# Designing a nanobody against Cmr5

The target is Cmr5 from Aquificaceae, a protein associated with type III-B CRISPR systems. The site is a mostly helical surface, rich in leucines and other nonpolar residues, with several lysines among them.

Target sequence: MRMKEQIRAGKAYSFVEEVKNTKDSIEGKYKSLAKRLPQMITQNGLLSTLSFLKSKGKGEHELLLKHICEYLAEELSLEKKDCKYLIKELLNMNLERYMFISQEAIYFAIWLKRIAEGELEDDTP

Starting nanobody: QVQLVESGGGLVQAGASLRLSCAASGSLSGILILLMGWYRQAPGKQRELVAAILTWDDSINYADSVKGRFTISRDRAKNMVYLQMNSLKPEDTAVYYCNFVFAFGFLLLGSWGQGTQVTVSS

Co-folded model of the target and the binder:
Amino acid sequence: MRMKEQIRAGKAYSFVEEVKNTKDSIEGKYKSLAKRLPQMITQNGLLSTLSFLKSKGKGEHELLLKHICEYLAEELSLEKKDCKYLIKELLNMNLERYMFISQEAIYFAIWLKRIAEGELEDDTP
Amino acid sequence: QVQLVESGGGLVQAGASLRLSCAASGSLSGILILLMGWYRQAPGKQRELVAAILTWDDSINYADSVKGRFTISRDRAKNMVYLQMNSLKPEDTAVYYCNFVFAFGFLLLGSWGQGTQVTVSS
């Protein structure tokens, strides 16, 4: 059985590797956004953060949204991993479970920030 | 506090149409509306979903008993939700409740309207 932190780190590495392989060269923008993600969740809440990323709808916001939704859907053992089904699941939770999943999202976001800082290049001016 | 007010209920004959409206009022600062829906409760029965809109992508879910007859819609700017009810049947008789589910910080909250009576005579 792997420790929870190893699972979070492994998923974060996988997502960051996907970013490196993206043809659109959004690496630096994704890095900047990932660095802010823990604060976005802790200040605004999980659902508001997901909705904000959805509203921006393009590039690094869309990719980061996809990664968060995929991670959380896996944590919830959902059959479908896209954000729509995650949102529906979150809306059906009691408060205790919703707060637990929100904390899981924060822990994941901290790992994603760390790995993005270490693995991704900044934007070129 | 988000307050919901339904309107548009009444007594009609079978086959008639009604349009229900629900408006949100009060302070909406910091509020993210995620679900807008209509539920109904007939005497002696549990409250059941009639139709709901997920604001994430505007996808809609209808109860099987109302598909093809009822249409849910919303006005995004006014935070209103509507239920157009066509080809009404006596079994549609119920109190109809508006429900919004929303996020406020880390809280996931819901609000219900007071209900509006729909009575369909045979």

All structures and binding effects described here are computed predictions, not laboratory measurements. Residues are numbered sequentially along each chain, not by an antibody scheme. Each step alters the running best and is compared with it.

## 1. Leucine 107 to proline

The binder's Leu107, in the CDR3 loop, has no lasting contact with the target. What does proline do here?

It is predicted to weaken binding greatly, and the variant cannot be placed reliably on the target. Proline restricts the backbone, so it may distort the loop that positions neighboring contact residues.

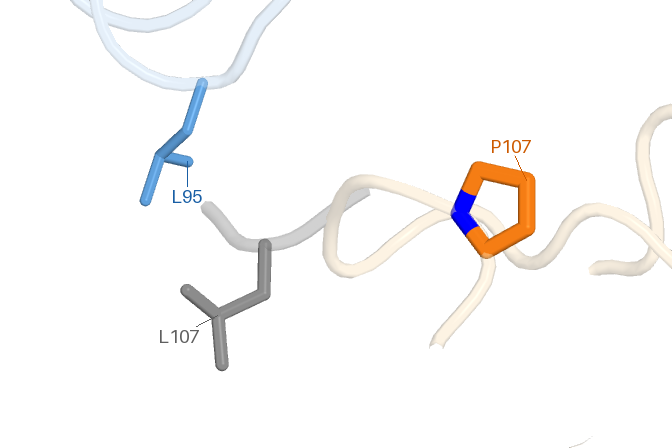
Leucine 107 to proline, overlaid on the earlier pose, with the old side chain gray, the new one orange and target Leu95 blue. These views use one predicted model apiece and draw its polar contacts as dashes; some don't hold up in repeat predictions, and the text doesn't count them.

## 2. Leucine 108 to lysine

Leu108, also in CDR3, rests against target Leu91. How does lysine compare?

The result is a large predicted gain, and the variant becomes the running best. Lys108 lies against target Leu47, Leu91 and Tyr98 and hydrogen bonds to the backbone of Leu90, Leu91 and Met93, although binder Phe106 loses contact with target Thr42. Lysine's carbon chain probably suits the nonpolar surface while its amino group reaches exposed carbonyl oxygens.

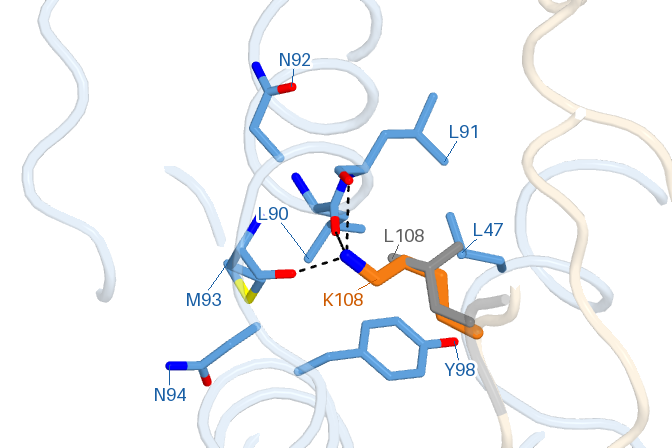
Leucine 108 to lysine, with target Leu47, Leu90, Leu91, Met93 and Tyr98.

## 3. Lysine 108 to glycine

Binder Lys108 now combines nonpolar contact with hydrogen bonds around target Leu91. What follows if it becomes glycine?

Binding is predicted to diminish sharply, and no dependable bound arrangement emerges. Glycine has no side chain to supply those interactions and may also loosen the loop.

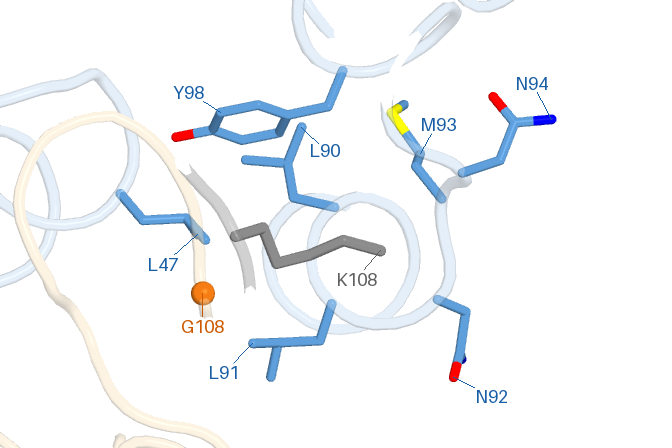
Lysine 108 to glycine, with target Leu47, Leu90, Leu91, Met93 and Tyr98.

## 4. Valine 101 to leucine

Val101 in CDR3 only grazes target Leu91. What is the effect of the longer leucine?

The variant is inferior by the score, so valine stays. Leucine still just brushes Leu91, while binder Phe106 regains contact with target Thr42. These contacts do not explain the decline.

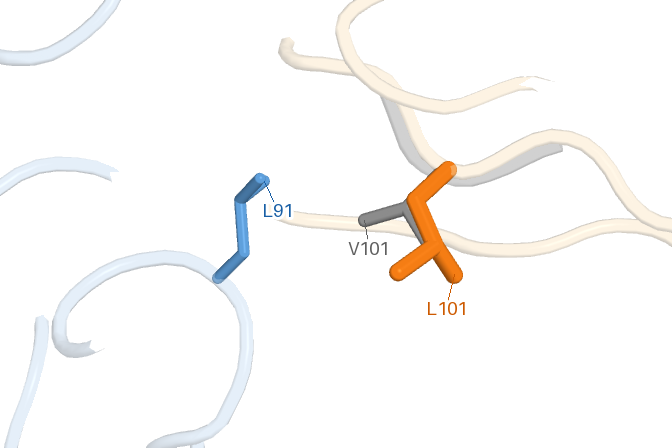
Valine 101 to leucine, beside target Leu91.

## 5. Lysine 108 to isoleucine

Binder Lys108 touches target Leu47, Leu91 and Tyr98 and bonds to the nearby backbone. How does isoleucine fare in its place?

It is predicted to impair binding severely. Isoleucine touches the same nonpolar residues but makes none of the hydrogen bonds, which suggests that those bonds provide much of lysine's advantage.

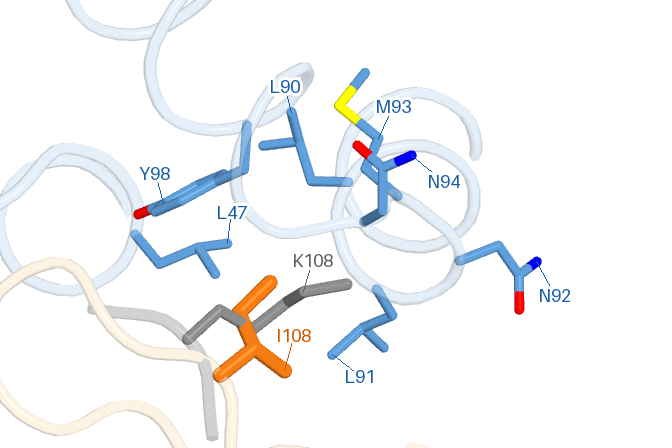
Lysine 108 to isoleucine, with target Leu47, Leu90, Leu91, Met93 and Tyr98.

## 6. Leucine 34 to methionine

Leu34 in CDR1 sits against target Leu47 and Leu91. What does methionine change?

This replacement is predicted to improve binding and joins Lys108 in the running best. Met34 keeps those contacts and adds target Ile87. Elsewhere, binder Leu54 meets target Lys84, and binder Phe106 leaves target Gly45. The flexible, unbranched methionine probably reaches farther across this nonpolar patch.

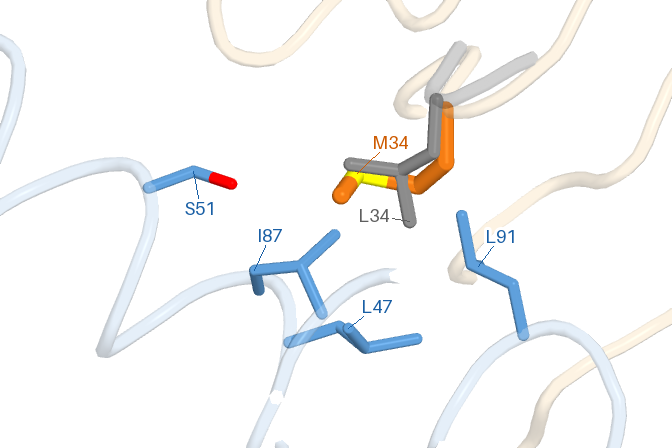
Leucine 34 to methionine, with target Leu47, Ser51, Ile87 and Leu91.

## 7. Leucine 32 to phenylalanine

Leu32 in CDR1 lightly brushes target Leu47, Ser48 and Ser51. What happens with phenylalanine there?

A large predicted loss follows. The ring settles against the serines, but binder Met34 loses contact with target Leu47. The added bulk may disturb the neighboring nonpolar fit while gaining little from small polar partners.

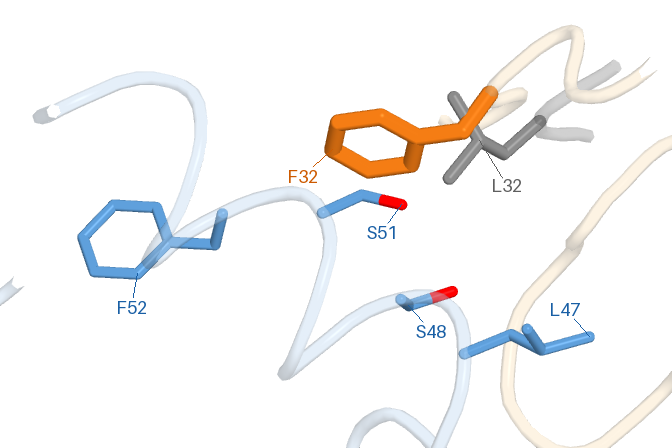
Leucine 32 to phenylalanine, with target Leu47, Ser48, Ser51 and Phe52.

## 8. Tryptophan 56 to leucine

Trp56 in CDR2 nestles among target Leu50, Lys54, Leu65, Cys83, Lys84 and Ile87. How does the design respond to leucine?

By the score it is far inferior, and its position on the target becomes uncertain. Leucine is nonpolar but probably too small to fill the space taken by tryptophan's broad ring system.

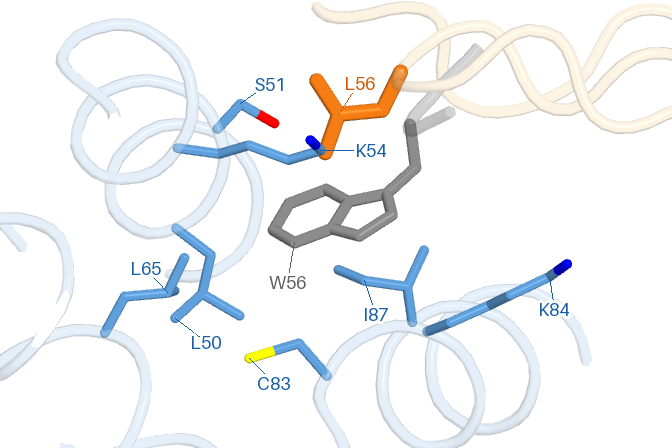
Tryptophan 56 to leucine, overlaid on the earlier pose, with target Leu50, Lys54, Leu65, Cys83, Lys84 and Ile87.

## 9. Tryptophan 56 to glutamate

The target pocket around binder Trp56 includes Lys54 and Lys84 as well as nonpolar residues. What does negatively charged glutamate do there?

Glutamate is predicted to weaken binding greatly, and no reliable complex is found. Any attraction to the lysines apparently cannot make up for losing the ring and placing a charge among nonpolar groups.

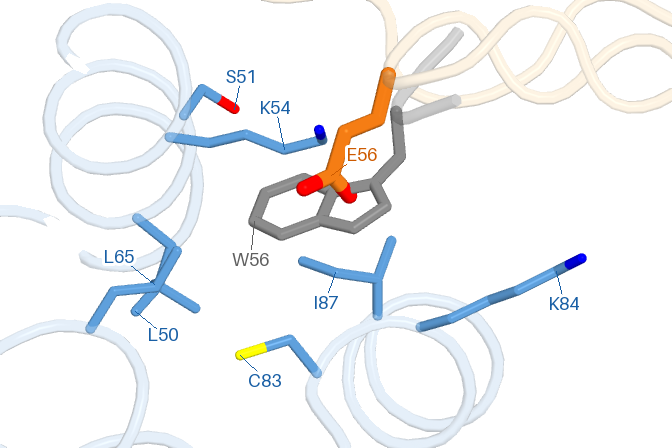
Tryptophan 56 to glutamate, overlaid on the earlier pose, with target Leu50, Lys54, Lys84 and Ile87.

## 10. Aspartate 57 to serine

Asp57 in CDR2 lies against target Lys84 and forms a salt bridge with it. How does neutral serine compare?

Serine brings a large predicted loss. It only skims Lys84, binder Leu54 and Trp56 lose their contact with that lysine, and binder Met34 parts from target Ile87. The salt bridge may hold Lys84 where neighboring binder residues can rest on it.

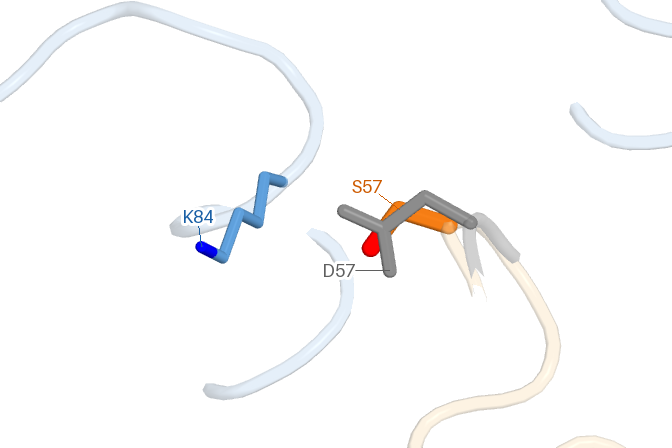
Aspartate 57 to serine, beside target Lys84.

## 11. Phenylalanine 106 to proline

Phe106 in CDR3 now contacts Met99, Ser102 and Ile106 of the target. What comes of replacing it with proline?

The replacement is predicted to impair binding severely, leaving no trustworthy placement of the binder. Both the removal of nonpolar surface and the constraint on the backbone could contribute.

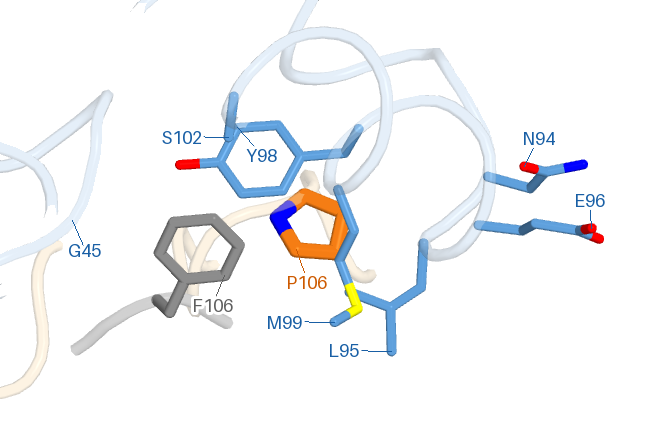
Phenylalanine 106 to proline, overlaid on the earlier pose, with target Gly45, Leu95, Tyr98, Met99 and Ser102.

## 12. Phenylalanine 106 to asparagine

With binder Phe106 still on the patch around target Met99, what does asparagine do in its place?

Binding is predicted to diminish greatly. Asn106 makes no persistent contact with the target, probably because a small polar amide is a poor match for this largely nonpolar surface.

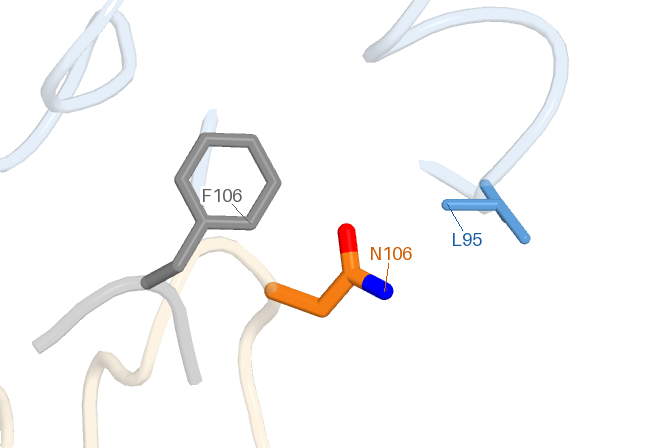
Phenylalanine 106 to asparagine, with the earlier binder overlaid on the new pose, near target Leu95.

## 13. Glycine 105 to alanine

Gly105 in CDR3 makes glancing contact with target Asn44 and Gly45. What is the effect of alanine's added methyl group?

The variant is far inferior by the score. Ala105 grazes target Tyr98 instead, and binder Phe106 picks up target Leu95. Binder Met34 loses target Leu47, while target Lys84 loses its contact with binder Leu54 and its hydrogen bond to binder Ser59. Glycine may permit a loop shape or close approach that seats the wider interface.

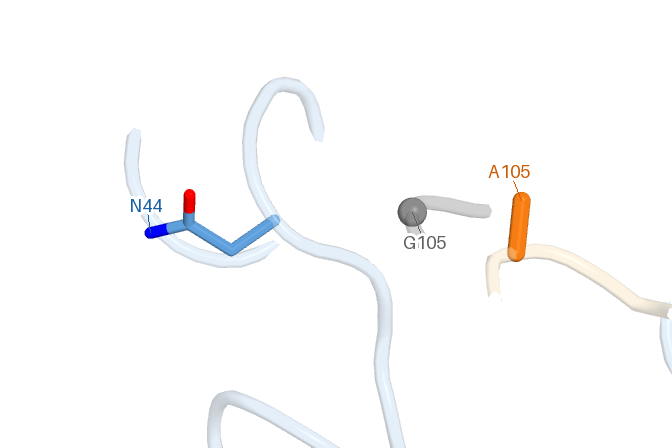
Glycine 105 to alanine, near target Asn44.

## 14. Phenylalanine 106 to isoleucine

Binder Phe106 rests on target Met99, Ser102 and Ile106. How does isoleucine fare at this position?

It is predicted to strengthen binding and enters the running best. The new side chain keeps target Met99 and trades the other contacts for target Gly45. Taken with proline and asparagine, this suggests that the position suits a sizable nonpolar side chain that leaves the backbone free, with no need for an aromatic ring.

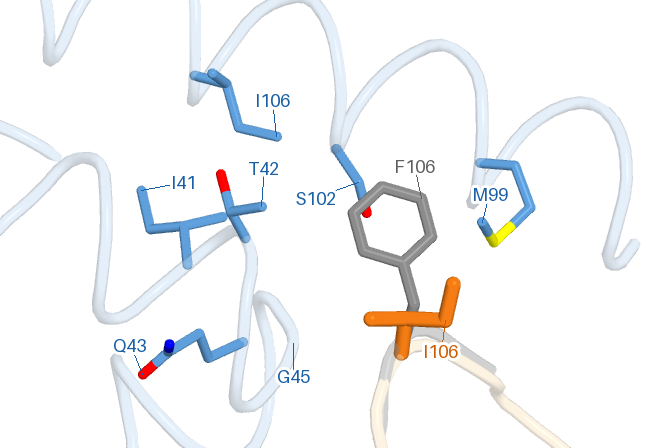
Phenylalanine 106 to isoleucine, with target Gly45, Met99, Ser102 and Ile106.

## 15. Aspartate 57 to glycine

Binder Asp57 still pairs with target Lys84. What happens when glycine takes its place?

The predicted loss is large, and the binder has no well-defined position on the target, so aspartate stays. As with serine, the missing salt bridge is the likely cause.

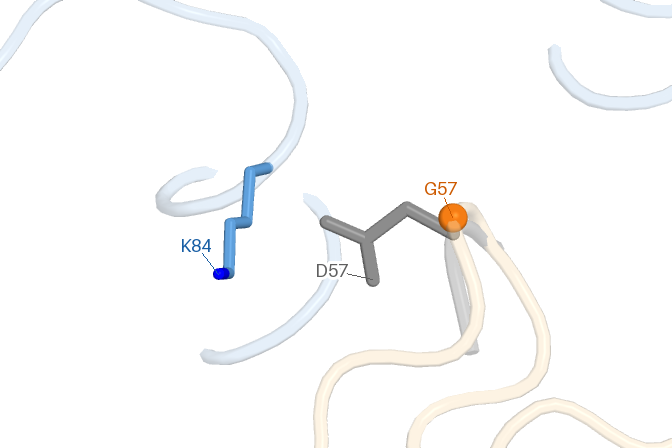
Aspartate 57 to glycine, overlaid on the earlier pose, beside target Lys84.

## What the target wants from a binder

The best design overall comes from step 14 and is far superior to the start by the score. It carries leucine 34 to methionine, phenylalanine 106 to isoleucine and leucine 108 to lysine.

Final nanobody: QVQLVESGGGLVQAGASLRLSCAASGSLSGILIMLMGWYRQAPGKQRELVAAILTWDDSINYADSVKGRFTISRDRAKNMVYLQMNSLKPEDTAVYYCNFVFAFGILKLGSWGQGTQVTVSS

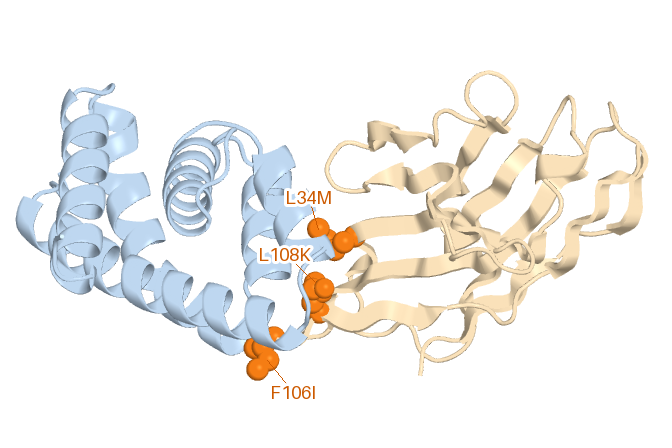
The whole final complex, with the target pale blue, the binder pale orange and the side chains that differ from the start as orange spheres.

The predictions favor nonpolar contact supported by well-placed polar bonds. In CDR2, that means a large aromatic at 56 for the pocket around target Leu50 and Ile87, and an acidic residue at 57 for target Lys84. In CDR1, they favor flexible methionine at 34, spanning target Leu47, Ile87 and Leu91. In CDR3, they favor nonpolar isoleucine at 106 and lysine at 108, which both covers nonpolar surface and bonds to the target's backbone.

They argue against shrinking the binder's Trp56, neutralizing Asp57, removing the amino group of Lys108, putting asparagine at 106 or placing proline at 106 or 107. They also disfavor the extra bulk tried at 32, 101 and 105, where light contact with the target does not imply a benefit from a larger side chain.